Target: the biopolymer transporter ExbD, from Sphingomonadaceae.

Target sequence: MAMSTGGGGEDAPLSDINTTPLVDVMLGGQCAVFWNQSRVRSQELLQLAVDKLKTEIDRQGGPNAAGLTLPEAHIRGDVNSPYRCIGGTIFTMQQAGFARVGFISEPAPAGG

Starting minibinder: SEEFLEGYQNFLSPEILEKAREKIKKAKSPKEEYKALLDVVEKYMPPSEKKENIVKFLKEMIAQ

Predicted starting complex, target first:
Amino acid sequence: MAMSTGGGGEDAPLSDINTTPLVDVMLGGQCAVFWNQSRVRSQELLQLAVDKLKTEIDRQGGPNAAGLTLPEAHIRGDVNSPYRCIGGTIFTMQQAGFARVGFISEPAPAGG
Amino acid sequence: SEEFLEGYQNFLSPEILEKAREKIKKAKSPKEEYKALLDVVEKYMPPSEKKENIVKFLKEMIAQ
């Protein structure tokens, strides 16, 4: 979606439209946590999340900026233990200051 | 047990975590791990909105 065409002059690329910023965190086997595909300990996750939130708020003009759109955190679970492992990560992201933290899980395999 | 508690150290005091760790050692399923943590939080965590938030979450996980 980097190119647009039309009969009416110059248009900005669709990638410039306003969207809610997202932070994706992955859960792996044995409750491992991944940030940008790298394994992180929970204290590291907290600091990365705090820094990411601060950076995005600063980019938008600070906590009192008009039209401030706070980032959302999405936690994706590995197929094997999303139920067991999600709590610590949810509370870490909330402790960092994320107001919206969502979880995406996959069903356990049938017949198990 | 330490895998289940990963991340809660950013949220809960070391005293509460130690009590939870001892009780969770005896849990035989993720649901039992959640029940053990809930019991410790309800008994030992001081009243706060923080406590209410984690209690609500733990009850929801147990009810699944």

All structures and binding effects described here are computed predictions, and none has been measured.

## Variant 1: I54L

Is predicted binding to the target enhanced by the I54L variant?

Result: Yes, enhanced. In the binder's fourth helix, Leu54 rests against the target's Phe91, just as isoleucine did. Elsewhere, binder Tyr8 gains a hydrogen bond to the target's Gly88 backbone, and polar contacts around the target's Ser42 and Thr92 rearrange. Leucine branches farther from the backbone and may seat the helix more comfortably. This variant becomes the template, the best design so far, on which new substitutions are made and judged.

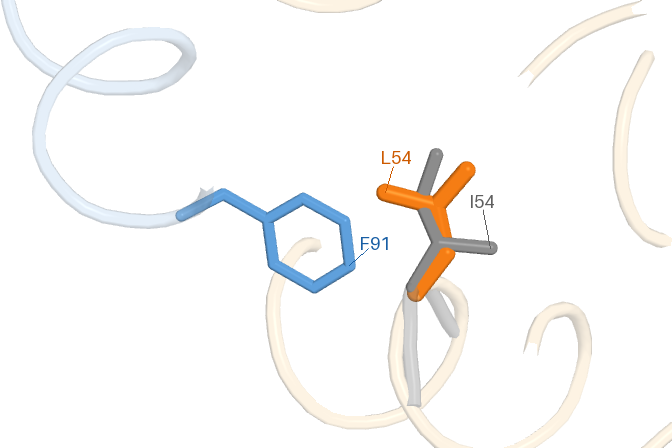
I54L beside target Phe91, with the old binder laid onto the new pose: old side chain gray, new one orange, target residues blue. In every panel, a dashed line is a polar contact in that particular model; the text follows the consensus of the predictions, so the two can differ.

## Variant 2: Y34F

Is Y34F expected to strengthen or weaken the complex with the target?

Result: It weakens it, by a wide margin. Tyr34, in the binder's third helix, lies against the target's Tyr83 and Gly87 and hydrogen-bonds to the backbone of both. Phenylalanine keeps only the packing against Tyr83. The missing hydroxyl is the sole chemical difference, so it probably anchors the ring here. The template keeps Tyr34.

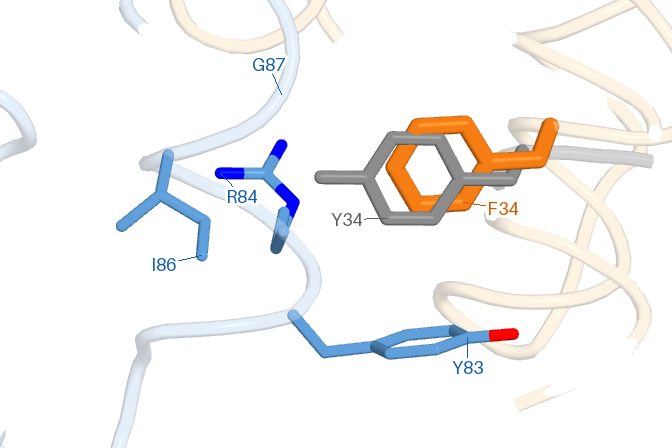
Y34F with target Tyr83, Arg84, Ile86 and Gly87.

## Variant 3: Y34W

Does Y34W improve predicted binding to the target?

Result: No, it makes binding worse. Tryptophan still meets the target's Tyr83 but loses tyrosine's backbone hydrogen bonds and its contact with Gly87. Binder Met61 also lets go of Tyr83. The indole can donate a hydrogen bond, but apparently not from where the hydroxyl did. Tyr34 stays.

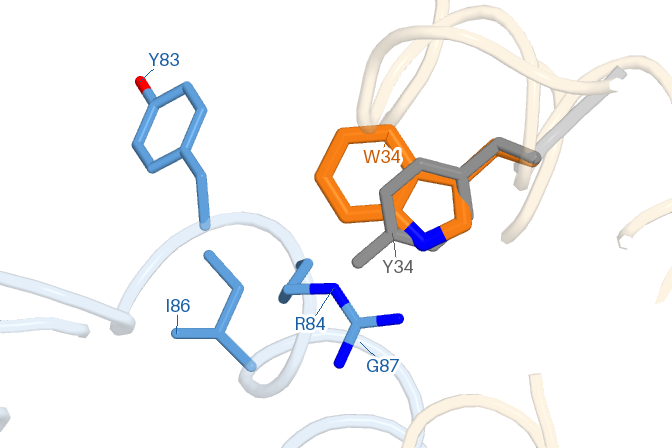
Y34W with target Tyr83, Arg84, Ile86 and Gly87.

## Variant 4: F11T+L54I

True or false: F11T+L54I strengthens predicted binding to the target.

Result: False; binding gets much weaker. Phe11, in the loop after the binder's first helix, spans the target's Leu46, Phe91, Thr92 and Gln95, whereas the small threonine reaches only Phe91. Ile54 still contacts Phe91 but undoes the earlier favorable substitution. Both changes probably contribute, and neither is kept.

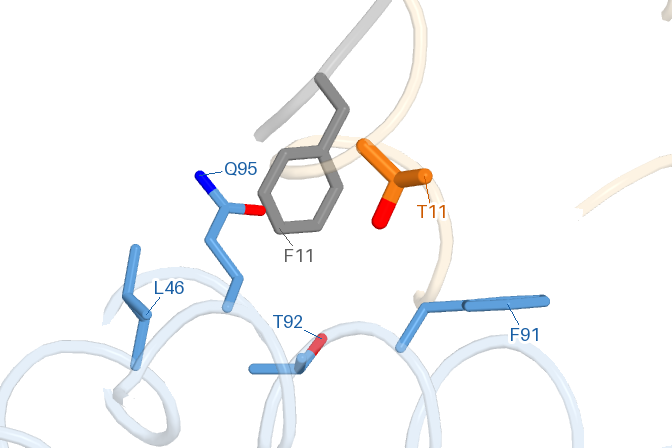
F11T with target Leu46, Phe91, Thr92 and Gln95.

## Variant 5: E3Y+Y34F

How would E3Y+Y34F change the modelled interaction with the target?

Result: It would weaken it greatly, and no reliable binding arrangement emerges. In the template, Glu3 of the binder's first helix touches the target's Gln30 and Cys31 and forms a salt bridge with Arg84, which tyrosine cannot do. Y34F was already very damaging alone, so little can be concluded about Tyr3. The template is unchanged.

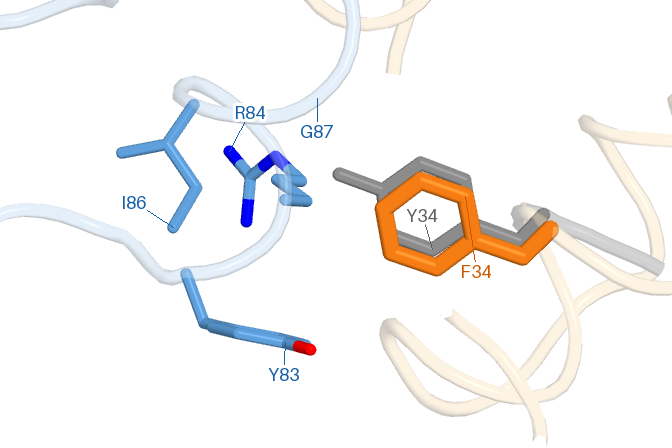
Y34F with target Tyr83, Arg84, Ile86 and Gly87.

## Variant 6: E6Q+E33K

Is binding to the target predicted to be enhanced by E6Q+E33K?

Result: No, sharply diminished, and the binder shifts position. Glu6, in the binder's first helix, hydrogen-bonds to the target's Ser42; Gln6 instead meets the target's Cys31 backbone and Val33. In the binder's third helix, Lys33 loses glutamate's salt bridge to target Arg84 and finds no lasting partner. Charge repulsion is plausible, but the two effects cannot be separated. Both glutamates stay.

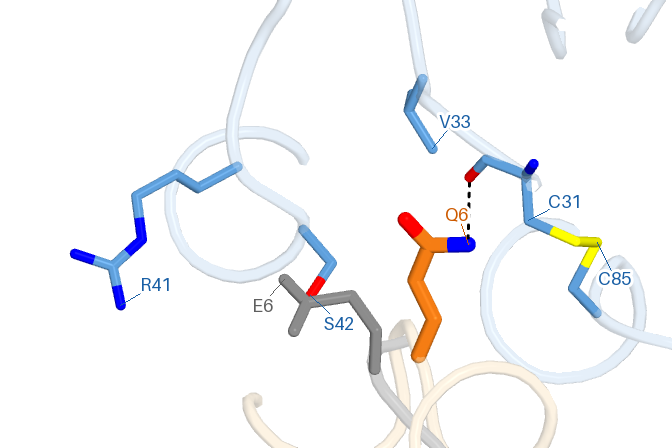
E6Q with target Cys31, Val33, Arg41, Ser42 and Cys85.

## Variant 7: N53W

Does N53W strengthen or weaken the predicted complex?

Result: It weakens it severely. Asn53, in the binder's fourth helix, only grazes the target's Phe91 and Gln95, yet with tryptophan the binder cannot be placed dependably. Losing such light contacts hardly explains this, though the bulky ring may crowd the edge of the interface. The substitution is dropped.

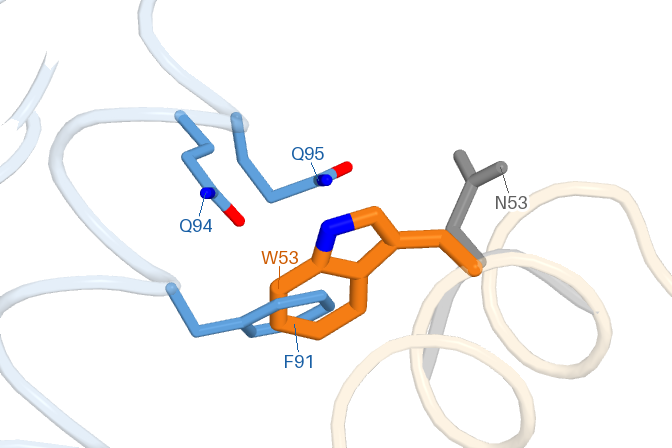
N53W laid onto the template's pose, with target Phe91, Gln94 and Gln95.

## Variant 8: Y8L+N10L

Is Y8L+N10L expected to improve binding to the target?

Result: No, it makes binding far worse, leaving the docking uncertain. In the template, Tyr8 of the binder's first helix covers the target's Gly87, Gly88 and Phe91 and hydrogen-bonds to the Gly88 backbone. Binder Asn10, in the following loop, bonds to the target's Ser42 backbone and leans on Gln43 and Leu46. Leucine side chains cannot form hydrogen bonds, so either change could be responsible. Neither is kept.

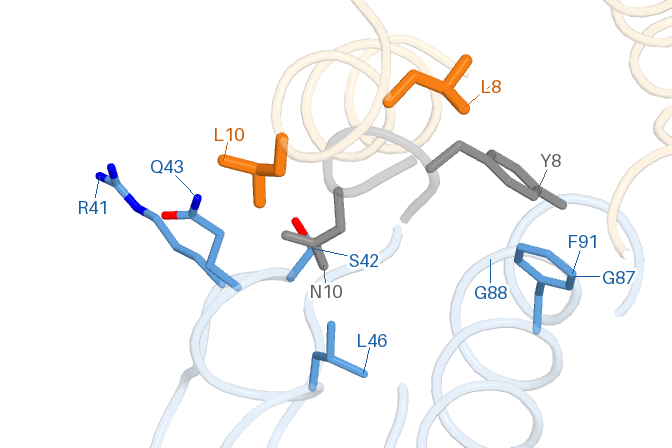
Y8L and N10L laid onto the template's pose, with target Arg41, Ser42, Gln43, Leu46, Gly87, Gly88 and Phe91.

## Variant 9: F57Y

True or false: F57Y is predicted to strengthen binding to the target.

Result: False; binding gets much weaker, with no trustworthy model of the complex. Phe57, in the binder's fourth helix, sits on a nonpolar patch formed by the target's Gly87, Ile90 and Phe91. An added hydroxyl probably lacks room or a bonding partner there, in contrast to binder position 34. Phe57 stays.

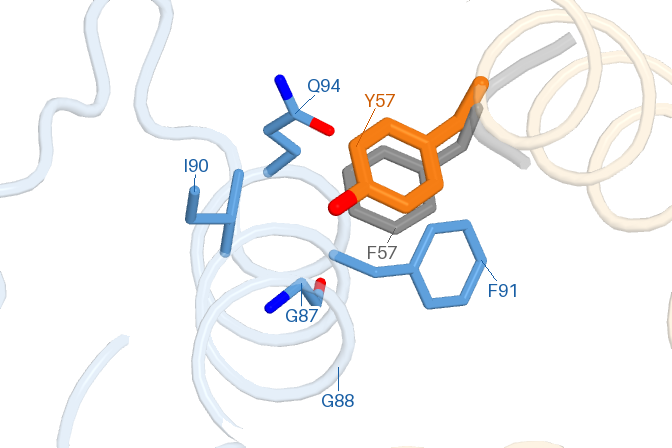
F57Y with target Gly87, Gly88, Ile90, Phe91 and Gln94.

## Variant 10: Y8W+E33R

How would Y8W+E33R be expected to change the interaction with the target?

Result: It would weaken it greatly, and the binder's placement becomes doubtful. Tryptophan may be too broad for the spot that binder Tyr8 fills over the target's Gly87 and Gly88. Binder Arg33 replaces the acidic partner of target Arg84 with a like charge. Either could be enough, and the template stands.

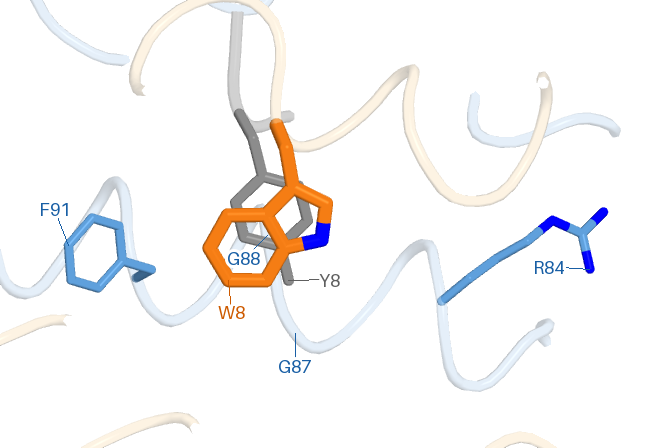
Y8W with target Arg84, Gly87, Gly88 and Phe91.

## Variant 11: E33W+M61I

Does the E33W+M61I variant show enhanced binding in the prediction?

Result: No, greatly diminished, with no convincing docked structure. Tryptophan cannot replace binder Glu33 in the salt bridge to target Arg84. Met61, late in the binder's fourth helix, nestles against the target's Tyr83 and Ile86, and its backbone bonds to Tyr83. The shorter, stiffer isoleucine may fit poorly, though its share of the loss is unknown. Both substitutions are discarded.

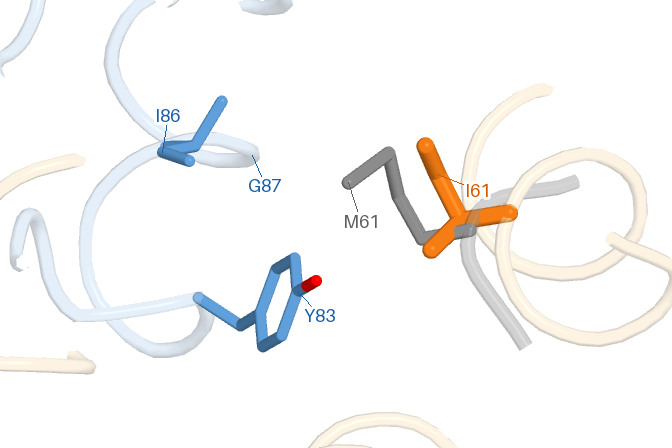
M61I with target Tyr83, Ile86 and Gly87.

## Variant 12: E3P+N53K

Is E3P+N53K predicted to strengthen or weaken the complex?

Result: It strengthens it. Binder Pro3 keeps the contact with target Cys31 but gives up Gln30 and the salt bridge to Arg84. Binder Lys53 brushes the target's Phe91 and Gln95 as lightly as asparagine did. These contacts do not account for the gain. Proline may suit the first turn of the helix, and lysine favors helices more than asparagine does, but neither can be credited alone. This variant becomes the template.

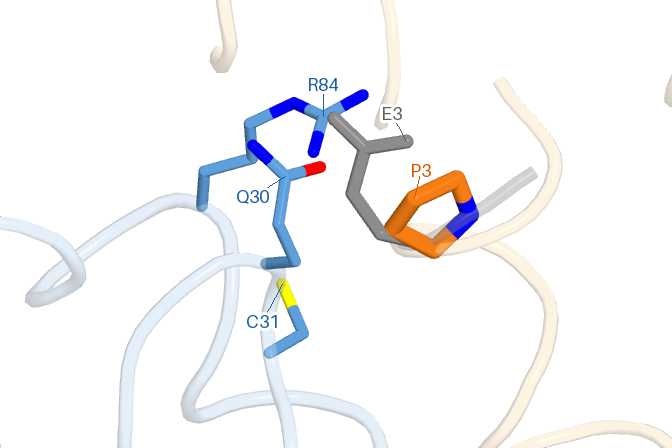
E3P with target Gln30, Cys31 and Arg84.

## Variant 13: P30T+E33Y

Does P30T+E33Y improve modelled binding to the target?

Result: No, it makes binding far worse, and no dependable pose is found. In the template, Pro30 at the start of the binder's third helix rests on the target's Tyr83 and Arg84, while binder Glu33 lies along Arg84 and pairs with its charge. Losing that pairing is a likely cause, although Glu33 again changes alongside another residue. Neither substitution is kept.

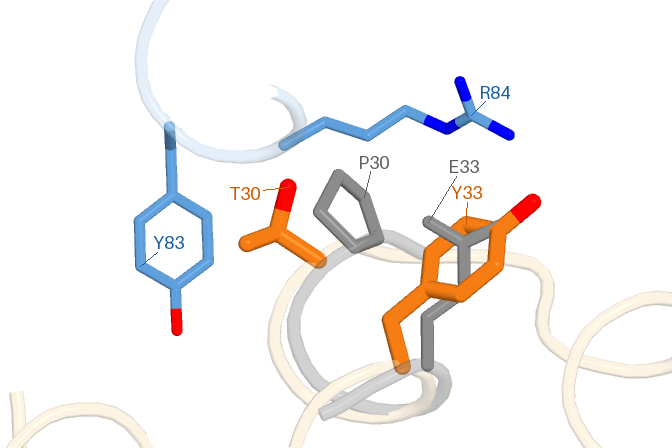
P30T and E33Y laid onto the template's pose, with target Tyr83 and Arg84.

## Variant 14: F4W

True or false: F4W strengthens the computed binding to the target.

Result: False; binding gets weaker. Phe4, in the binder's first helix, lies against the target's Arg84. Tryptophan keeps that contact and adds Cys85, and binder Tyr34 gains a bond to the Arg84 backbone. However, binder Glu6 loses hydrogen bonds and packing at target Ser42. The larger ring may nudge the helix away, costing more than it gains. Phe4 stays.

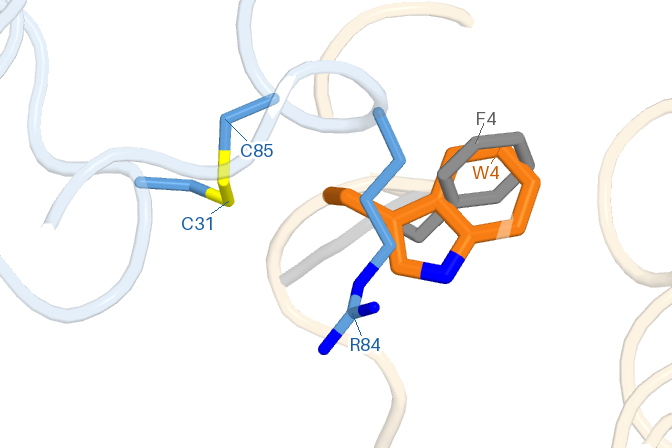
F4W with target Cys31, Arg84 and Cys85.

## Variant 15: E18A+E22Q

How would E18A+E22Q change the predicted interaction with the target?

Result: It likely wouldn't change it. Both positions lie in the binder's second helix, and neither engages the target before or after substitution. These charges seem too far from the interface to matter, and the template is retained.

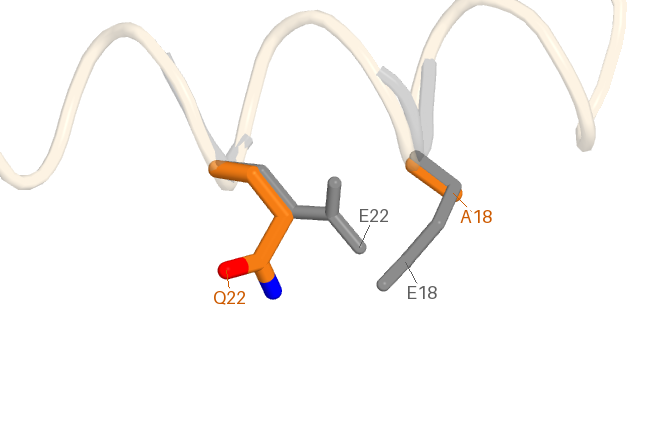
E18A and E22Q, with no target residue near enough to be drawn.

## Variant 16: P30G

Is predicted binding to the target enhanced by the P30G variant?

Result: No, essentially unaltered. Binder Gly30 only skims the target's Tyr83 and Arg84, where proline made fuller contact, so that packing appears to contribute little. This casts more suspicion on E33Y in variant 13, though threonine could have had its own cost. The template keeps Pro30.

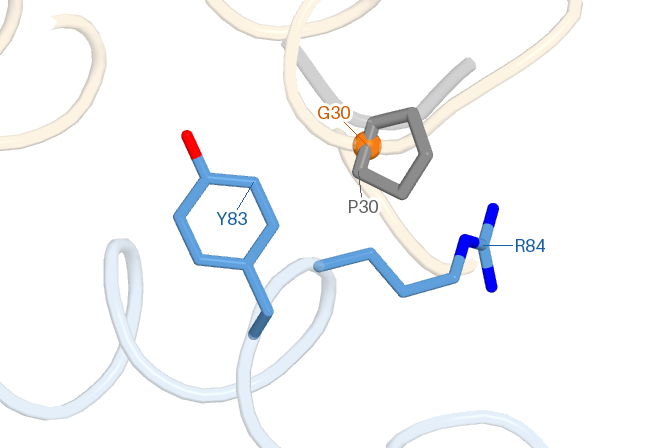
P30G with target Tyr83 and Arg84.

## Variant 17: E42Q

Is E42Q expected to strengthen or weaken the complex with the target?

Result: It does neither. Position 42, in the binder's third helix, makes no persistent contact with the target as glutamate or glutamine. Removing its charge presumably leaves the interface undisturbed. The substitution is not carried forward.

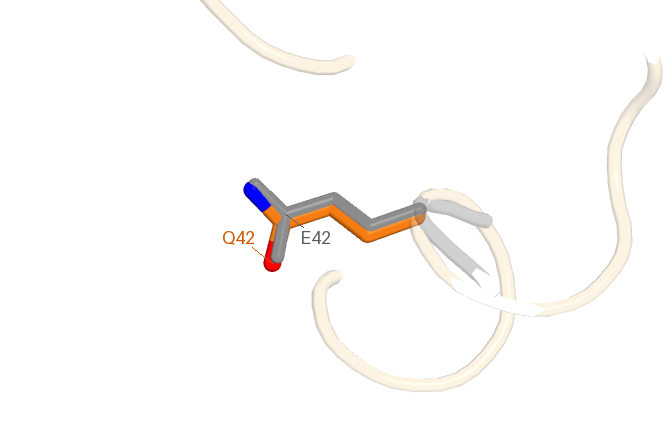
E42Q, with no target residue near enough to be drawn.

## Variant 18: F11L+K31I

Does F11L+K31I improve predicted binding to the target?

Result: No, it makes binding much worse. Binder Leu11 retains the target's Phe91 but, like threonine earlier, misses Leu46, Thr92 and Gln95. In the binder's third helix, Ile31 presses against target Tyr83, which lysine scarcely reached. Binder Glu6 also loosens from target Ser42, and Tyr8 from Phe91. The smaller residue at position 11 is the likelier cause, though it is not isolated. The template stands.

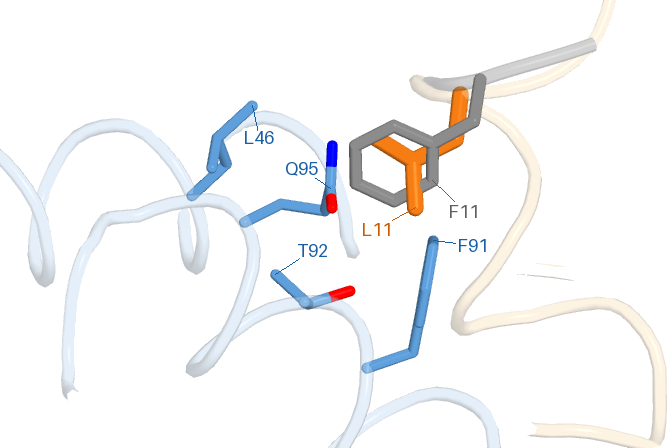
F11L with target Leu46, Phe91, Thr92 and Gln95.

## The final design

The best design overall is variant 12, which carries E3P+N53K+I54L. It is predicted to bind far better than the starting minibinder, with a confidently modelled interface.

Final sequence: SEPFLEGYQNFLSPEILEKAREKIKKAKSPKEEYKALLDVVEKYMPPSEKKEKLVKFLKEMIAQ

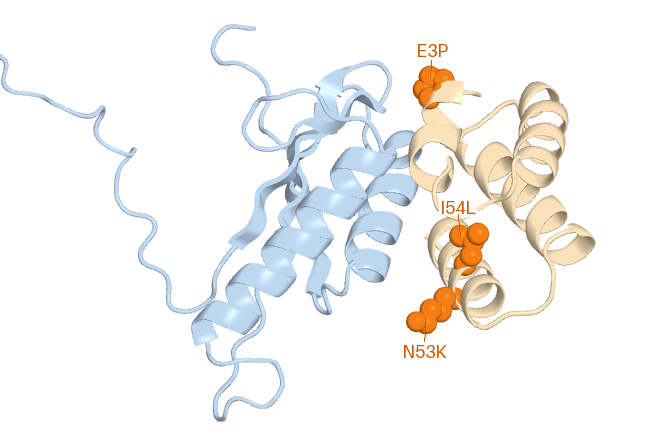
The whole final complex, with the target pale blue, the binder pale orange and the side chains that differ from the start as orange spheres.

## What this target wants

The predictions favor close-fitting nonpolar and aromatic side chains over the target's helix from Tyr83 to Gln95. Around its Phe91, the binder does best with phenylalanine at 57 and leucine at 54. At binder position 34 they favor tyrosine, whose hydroxyl can reach the target backbone at Tyr83 and Gly87, and at position 4, phenylalanine against Arg84.

Other preferences rest on paired substitutions and are less certain. They point to binder Tyr8 over the target's Gly87 and Gly88, Phe11 spanning Leu46 to Gln95, and Met61 beside Tyr83 and Ile86. Among the binder's polar residues, they favor Glu33 opposite target Arg84, and Glu6 and Asn10 bonding to target Ser42, with Glu6 also pairing with Arg41 in the final model. Binder Pro3 and Lys53 are favored together.

The predictions argue against tryptophan at binder positions 4, 34 and 53, adding a hydroxyl at 57 or removing it at 34, and probably against shrinking residue 11 or losing the negative charge at 33. The changes tried at binder positions 18, 22 and 42, and glycine at 30, are tolerated but bring no expected gain.